Swapping side chains on a nanobody against a YolD-like protein

The target was a YolD-like family protein from Hymenobacteraceae, possibly a single domain of it: METSHLHPHLVDKEDIPQLKFAHEDVLTDKIEKVKRLHDLKWAAHLGNEYHGKVNILFQTETGDVKRVETTIWAYDQDFVTLKSGTVMPVRCIISIEHI

The starting binder was a nanobody of 117 residues: QVQLQESGGGLVQAGGSLRLSCKASGITFSLSRVTWYRQAPGKERELVALIFSSGKTFTVDSVKGRFTISRDNVQNTVYLEMNNLKPEDTAVYYCNAVEALTMEQYWGQGTQVTVSS

Co-folded model of the target and the binder:
Amino acid sequence: METSHLHPHLVDKEDIPQLKFAHEDVLTDKIEKVKRLHDLKWAAHLGNEYHGKVNILFQTETGDVKRVETTIWAYDQDFVTLKSGTVMPVRCIISIEHI
Amino acid sequence: QVQLQESGGGLVQAGGSLRLSCKASGITFSLSRVTWYRQAPGKERELVALIFSSGKTFTVDSVKGRFTISRDNVQNTVYLEMNNLKPEDTAVYYCNAVEALTMEQYWGQGTQVTVSS
Repeated sequence: METSHLHPHLVDKEDIPQLKFAHEDVLTDKIEKVKRLHDLKWAAHLGNEYHGKVNILFQTETGDVKRVETTIWAYDQDFVTLKSGTVMPVRCIISIEHI
Repeated sequence: QVQLQESGGGLVQAGGSLRLSCKASGITFSLSRVTWYRQAPGKERELVALIFSSGKTFTVDSVKGRFTISRDNVQNTVYLEMNNLKPEDTAVYYCNAVEALTMEQYWGQGTQVTVSS
């Protein structure tokens, strides 16, 4: 499958704490927001039960789209907590994808 | 302006219990994720437990069943109830808060927990 026109820069997970994230929710559609929370649920299950990684596609405060491969430990409506406690706001997350 | 103050540490014998408190001021506590970390001498700081503003919690496997995190949004305080303590739990315990709106992080000064055999 070809995705050559969709190449968000991969960010090292160690660099996440130094990033600034989108201030407003990157999704505007309510159905997409609900899907994102459902995806976080299966991703956290994958991370806790199987130590599996996911791709998180997200937007920075300057509008740049990036991705990170990491394990999700926990989430709620405001926060995603990654392995070792690193935090991202849910509002910056465009999608969560299987590796 | 923002302050997190840990308390409740001390010296306890193995098998004993302690309750740590993290009292917050100067932040919107009801919208914050609060996390307990610990750091033993010569080791990296590690996450122990966290609680979201919703009340949802996460606890690492090494302390699951022994440690419980809870929050009181009226008193702006997060607790860590530590039971069946082991010498391996000896560390400085730090409280960390992240505000949802700003993503600003705040740390307390730490409280020492020492578990003797």

The site lay mostly on the target's strands, taking in W73, A74, Y75, F79, T81 and G85 through P89, along with a loop carrying D76 and D78 and the helix residue R91. Residues are numbered sequentially along each chain, not by an antibody scheme. All structures and effects on binding here are computational predictions, not measurements. Every swap was made in the binder, and each mutant was compared with its parent, the best design up to that point.

Once L50->H and S54->Y were introduced in CDR2, the predicted interaction weakened sharply. L50 had rested against the target's T81, while S54 had only grazed its D76 and Q77. The mutant could not be placed with confidence, so neither the more polar histidine nor the bulky tyrosine can be singled out.

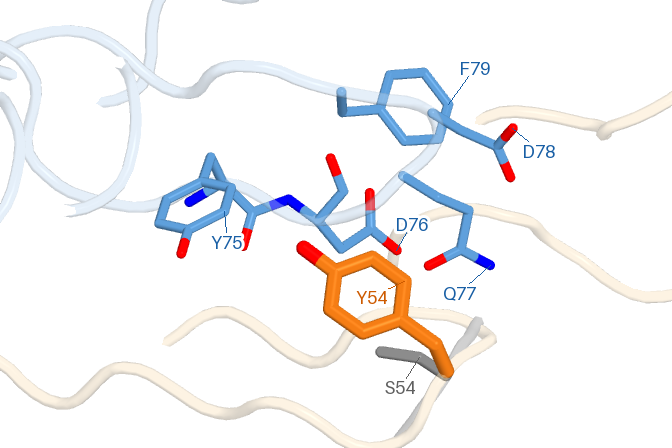
S54->Y near target Y75 through F79, with the mutant laid onto the parent's pose, the old side chain gray, the new one orange and the target blue. Only one of the repeated predictions is pictured each time, with dashes for its possible hydrogen bonds; some don't hold up in repeat predictions, and the text doesn't count them.

For the K56->F mutant, also in CDR2, the computed strength of binding held about level. The lysine had hydrogen bonded to the backbone of target Y75, whereas the phenylalanine merely brushed that residue. The bond appeared dispensable, and the parent stayed.

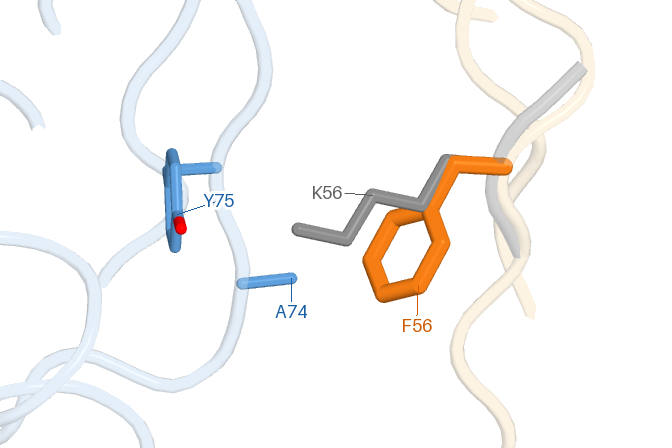
K56->F beside target A74 and Y75.

With L31->N in CDR1 and L101->R in CDR3, the binder was predicted to hold the target more tightly, and this mutant became the parent. L31 had skimmed target F79, and the asparagine made no lasting contact. Position 101 bonded to target R91 through its own backbone both before and after. The new feature was a hydrogen bond from binder S53 to target D78, so the benefit may have been indirect, and this mutant alone could not assign it to either swap.

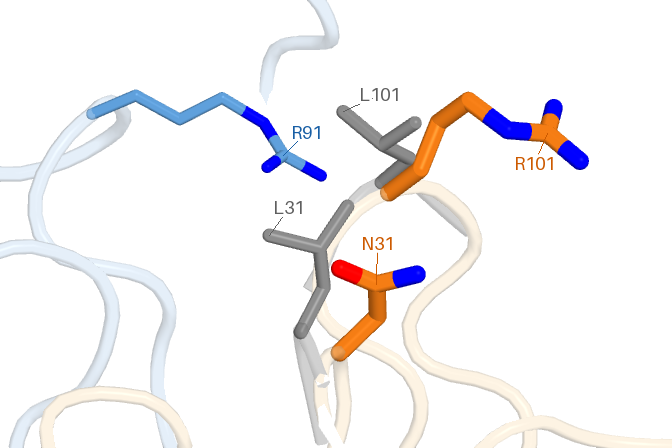
L101->R and L31->N, with target R91.

Once R101->K was introduced, the modelled interaction was essentially unaltered, and the arginine was retained. The hydrogen bond to target R91 survived, as one would expect of a bond made by the main chain.

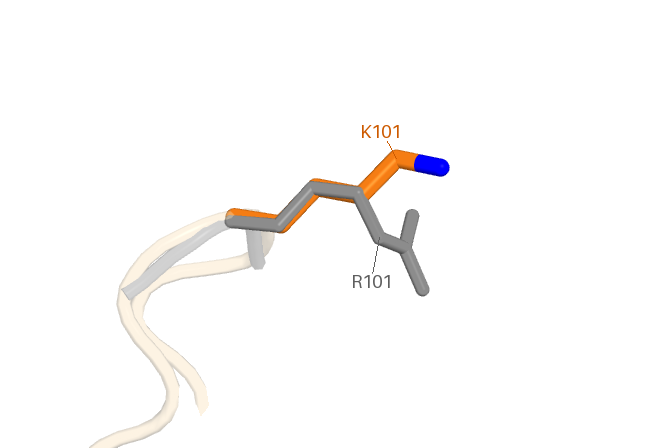
R101->K, with no target residue near enough to draw.

For V98->M in CDR3, predicted binding fell steeply. Like the valine, the methionine lay against target F79 and V87. However, binder positions 100 and 101 lost their backbone bonds to target R91, and the framework residue Y37 lost a bond the parent made to the backbone of target G85. The longer side chain probably nudged its surroundings out of register.

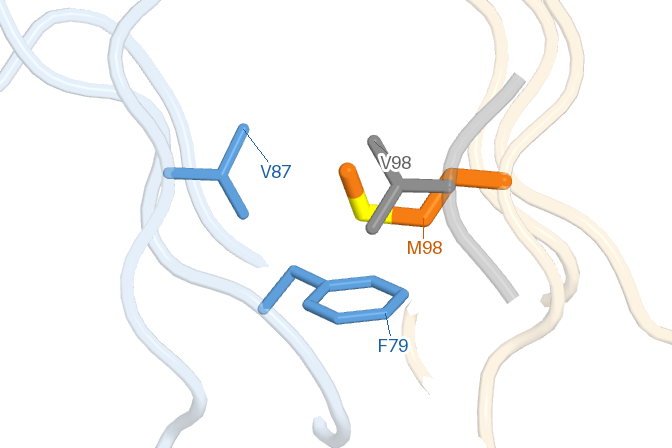
V98->M next to target F79 and V87.

The CDR2 swap F58->I gave a binder expected to hold the target far more loosely. The phenylalanine had sat against target W73 and A74, and with isoleucine no reliable pose emerged. A branched aliphatic group may be a poor substitute for a flat ring beside a tryptophan.

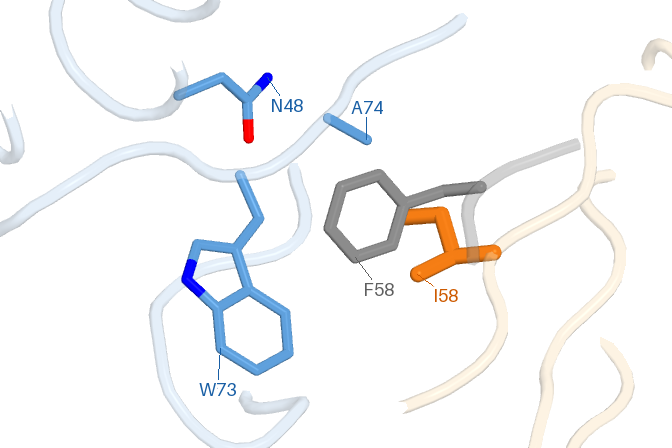
F58->I with target N48, W73 and A74.

Once F58->L was introduced, the predicted interaction again weakened greatly, and again the binder's placement was uncertain. Leucine branches farther from the backbone than isoleucine does, so the missing ring seemed a likelier cause than the branch point.

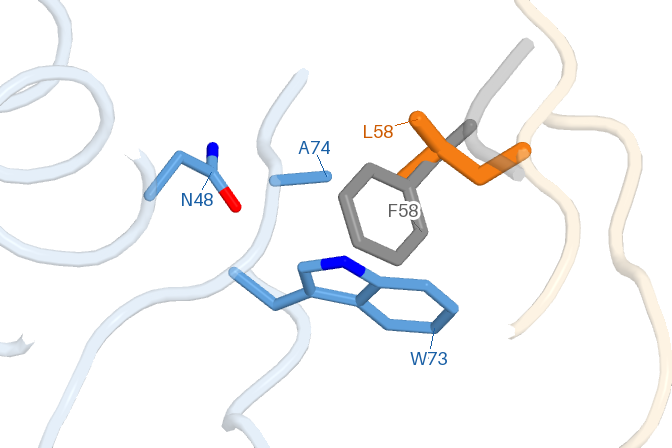
F58->L with target N48, W73 and A74.

For A100->L in CDR3, the computed strength of binding shrank substantially. The leucine kept the alanine's contacts with target D78 and F79 and its backbone bond to R91. Elsewhere, binder V98 came away from target F79, and binder V60 from target W73. A bulky, greasy group may have sat poorly beside the charged aspartate.

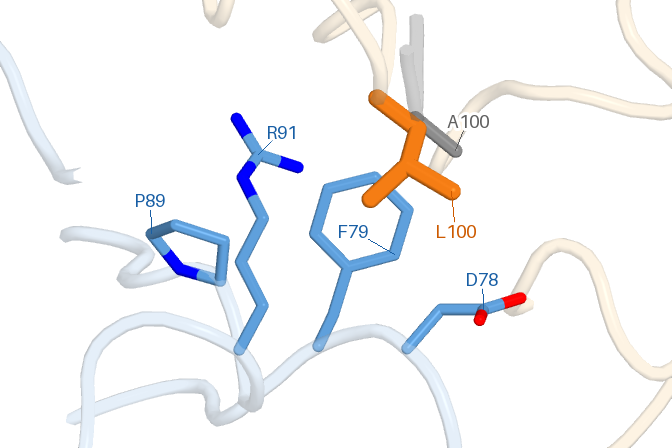
A100->L among target D78, F79, P89 and R91.

With F52->L in CDR2, the binder was predicted to grip much more loosely. The ring had spanned target A74, Y75, D76 and F79, but the leucine reached only Y75 and D76. Binder S53 picked up bonds to target D76 and contact with F79, while binder Y37 and K56 lost their bonds to the target backbone and V98 left F79. The broad ring apparently steadied much of the interface.

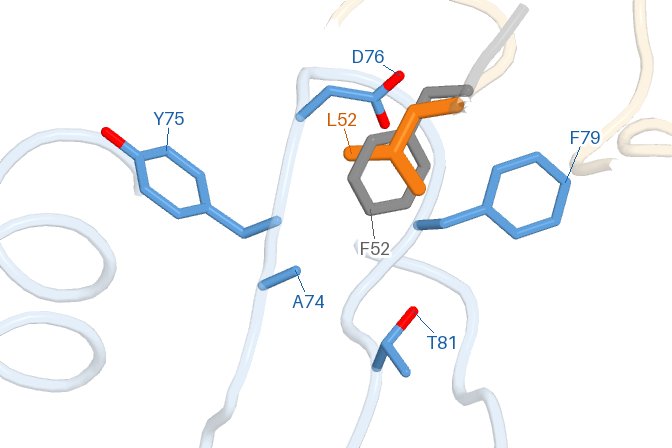
F52->L with target A74, Y75, D76, F79 and T81.

Once F58->G was introduced, the modelled interaction became far weaker. With no side chain, the position lost target A74 and scarcely met W73. Binder L50 gained contact with that tryptophan, but evidently could not stand in for the ring.

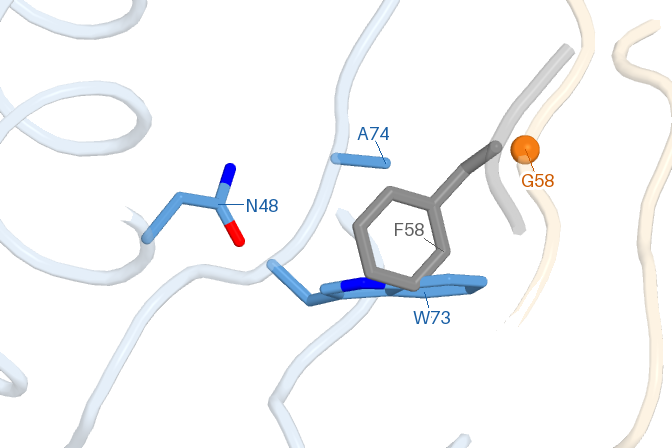
F58->G with target N48, W73 and A74.

For R33->D in CDR1, predicted binding dropped heavily. The arginine had lain across target F79 and V87 while hydrogen bonding to T81 and the backbone of G85. With a short, negative side chain there, the binder took a different pose, in which D33 bonded to target H38 and sat near the like charge of target D39. The arginine had probably helped fix the original orientation.

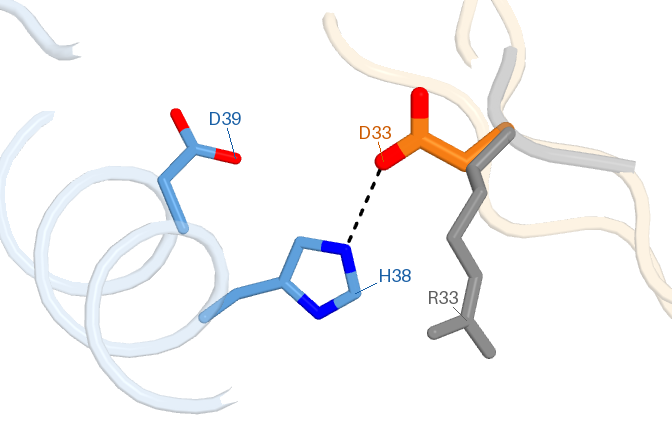
R33->D near target H38 and D39, with the parent laid onto the new pose.

The R33->S mutant was expected to bind more loosely than the parent. Serine still touched target F79, but the contact with V87 and the bonds to T81 and G85 were gone, and binder V98 also lost V87. Serine is polar, but was presumably too short to reach the arginine's partners.

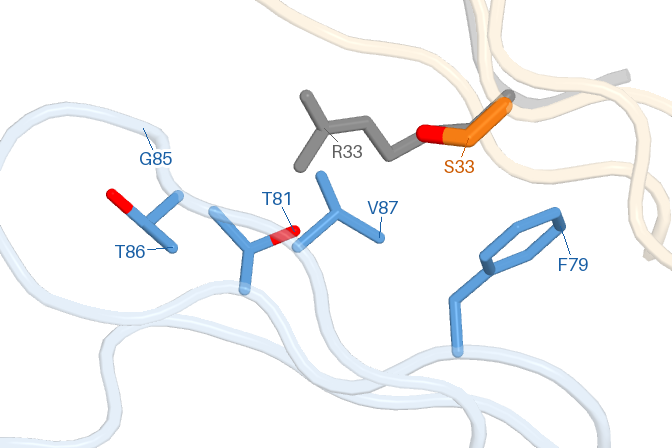
R33->S with target F79, T81, G85, T86 and V87.

Once L50->M was introduced, the predicted interaction stayed much the same. Methionine rested on target T81 as leucine had, and binder S54 gained a backbone bond to target D76. A flexible hydrophobic side chain of similar volume seemed acceptable, but the parent kept its leucine.

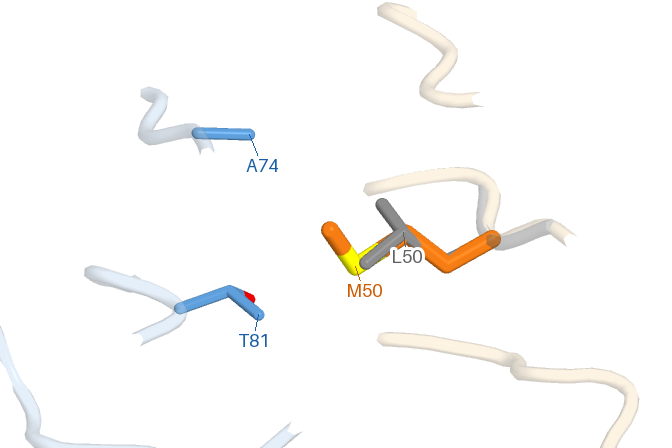
L50->M beside target A74 and T81.

For A100->K, the computed strength of binding grew, and this mutant became the parent. The lysine preserved the contacts with target D78 and F79 and the backbone bond to R91, and added a salt bridge to D78. Binder S54 also gained a backbone bond to target D76, while binder V60 left target W73. Since leucine had fared badly here, the gain probably came from the complementary charge and not from added bulk.

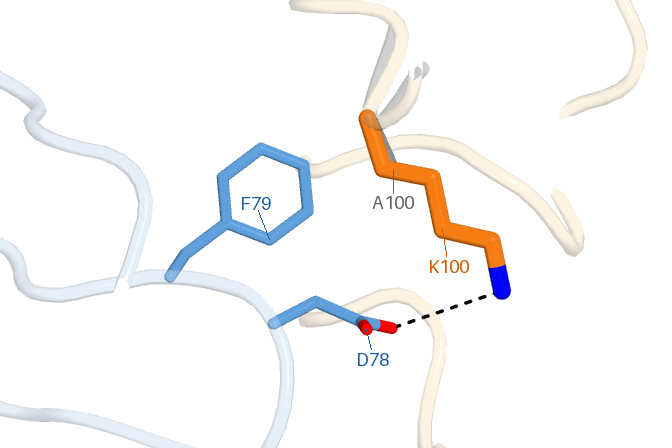
A100->K beside target D78 and F79.

With S32->T in CDR1 and L50->F in CDR2, the binder was predicted to hold on far more loosely. Position 32 only grazed target F79 either way. F50 touched target A74 as well as T81, and binder F52 gained T81, but binder F58 lost A74. In the framework, L47 lost target S84 and Y37 lost its bond to G85. Crowding by the new ring is plausible, although the threonine was not tested separately.

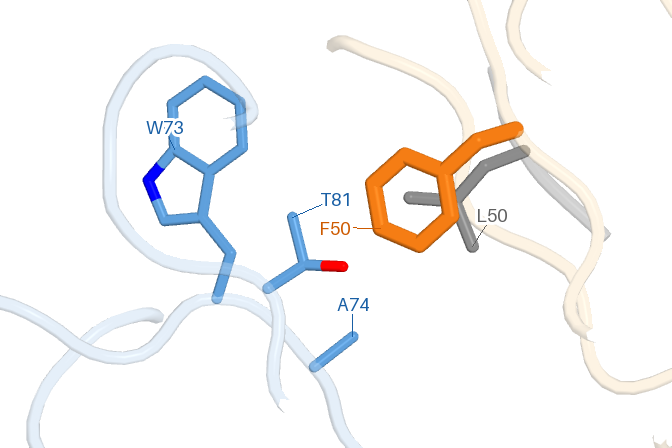
L50->F with target W73, A74 and T81.

Once F58->I was introduced into the parent carrying K100, the modelled interaction weakened severely. This time the isoleucine was seen against target W73 and A74, and binder L50 and V60 also met W73. Yet binder Y37 lost its bond to target G85, and binder L47 lost target S84. Touching the same residues as the ring apparently did not reproduce its fit.

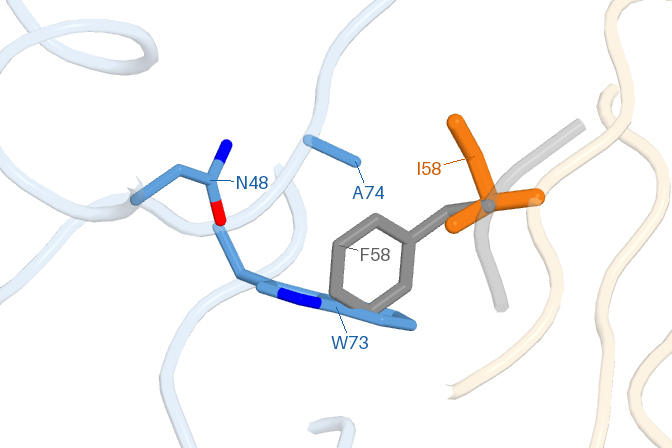
F58->I in the K100 parent, with target N48, W73 and A74.

For the mutant with R33->Y and R101->K, predicted binding declined. Tyrosine kept the arginine's contacts with target F79 and V87 and its bond to T81, but not the bond to G85. Binder L47 lost target W73 and S84, and binder V98 lost F79. K101 still made its backbone bond to target R91, and that swap had been neutral in the earlier parent, so the tyrosine was the likelier cause.

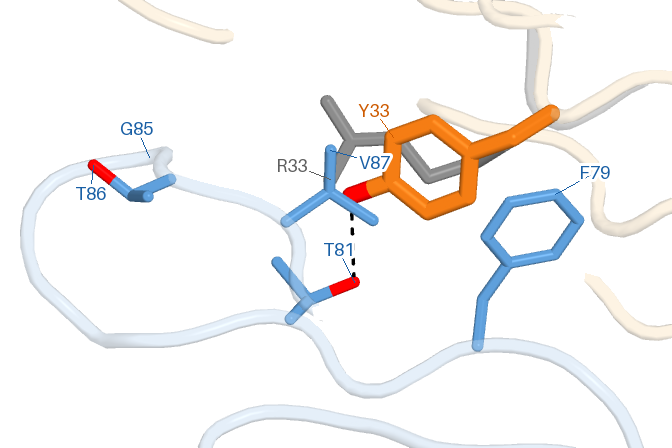
R33->Y with target F79, T81, G85, T86 and V87.

With R101->L, restoring the starting residue, the binder was expected to bind about as well as the parent, which kept its arginine. The backbone bond to target R91 was unchanged. This hinted that the earlier gain from L31->N and L101->R owed more to the asparagine, although K100 had arrived in between.

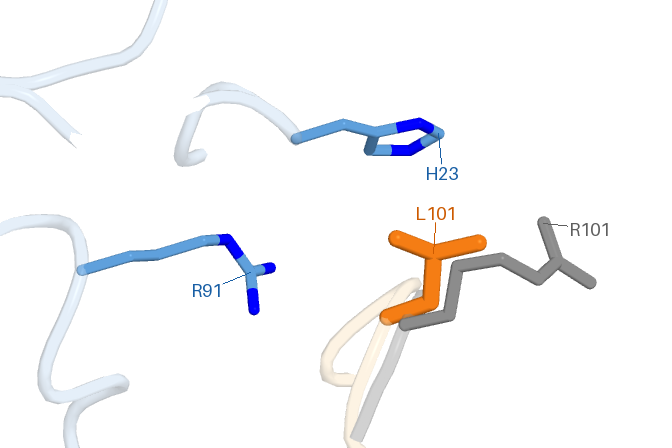
R101->L with target H23 and R91.

Once F52->Y and K56->R were introduced, the predicted interaction remained roughly as it was, and neither swap was kept. Y52 retained the phenylalanine's packing and added hydrogen bonds to target T81 and the backbones of A74, Y75 and T81. R56 kept the bond to the backbone of target Y75 and also engaged its side chain, while binder L47 lost target S84. The extra bonds may only have repaid the cost of taking polar groups out of water.

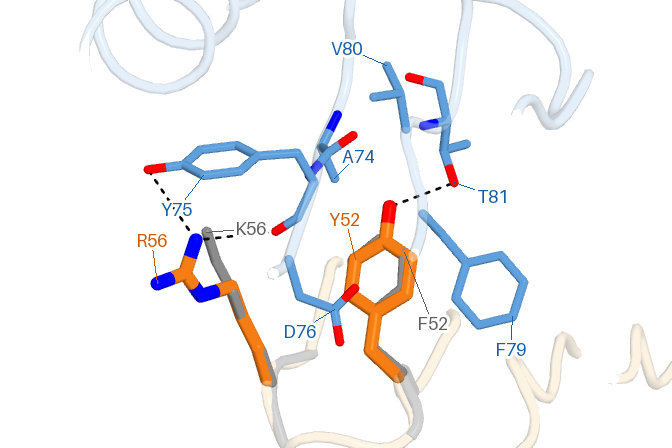
F52->Y and K56->R with target A74, Y75, D76, F79, V80 and T81.

The best design carried L31->N, A100->K and L101->R. It had a confidently modelled interface and was predicted to bind far better than the starting nanobody.

Its sequence was: QVQLQESGGGLVQAGGSLRLSCKASGITFSNSRVTWYRQAPGKERELVALIFSSGKTFTVDSVKGRFTISRDNVQNTVYLEMNNLKPEDTAVYYCNAVEKRTMEQYWGQGTQVTVSS

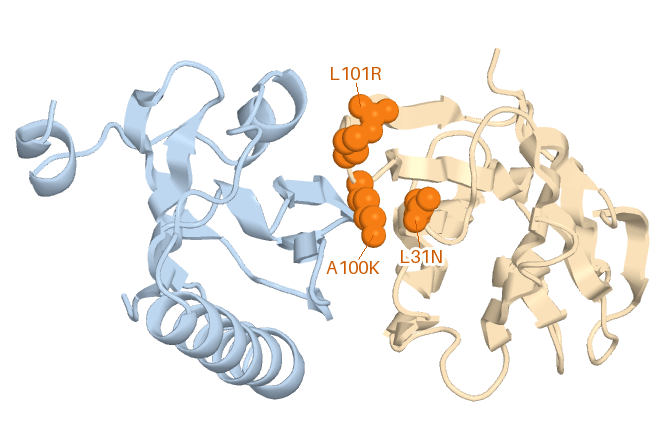
The whole final complex, with the target pale blue, the binder pale orange and the side chains that differ from the start as orange spheres.

The predictions favored aromatic rings at two binder positions: phenylalanine at 58 against target W73 and A74, and a ring at 52 spanning target A74, Y75, D76 and F79. They favored arginine at 33, long enough to cover target F79 and V87 while bonding to T81 and G85, and a compact valine at 98 on the same hydrophobic patch. Binder M103 extended that contact to target M88 and P89, and framework Y37 and L47 met the target near S84 and G85, though none of these was varied.

At the target's acidic loop, the predictions favored lysine at binder position 100 to pair with D78, with the serines at 53 and 54 supplying hydrogen bonds to D78 and D76. Position 50 accepted leucine or methionine, position 56 was forgiving, and position 101 seemed to matter mainly for its backbone. Asparagine at 31 may have helped indirectly. The changes to avoid, by these predictions, were losing either ring, shortening R33 or reversing its charge, and putting larger hydrophobic side chains at 98, 100 and possibly 50.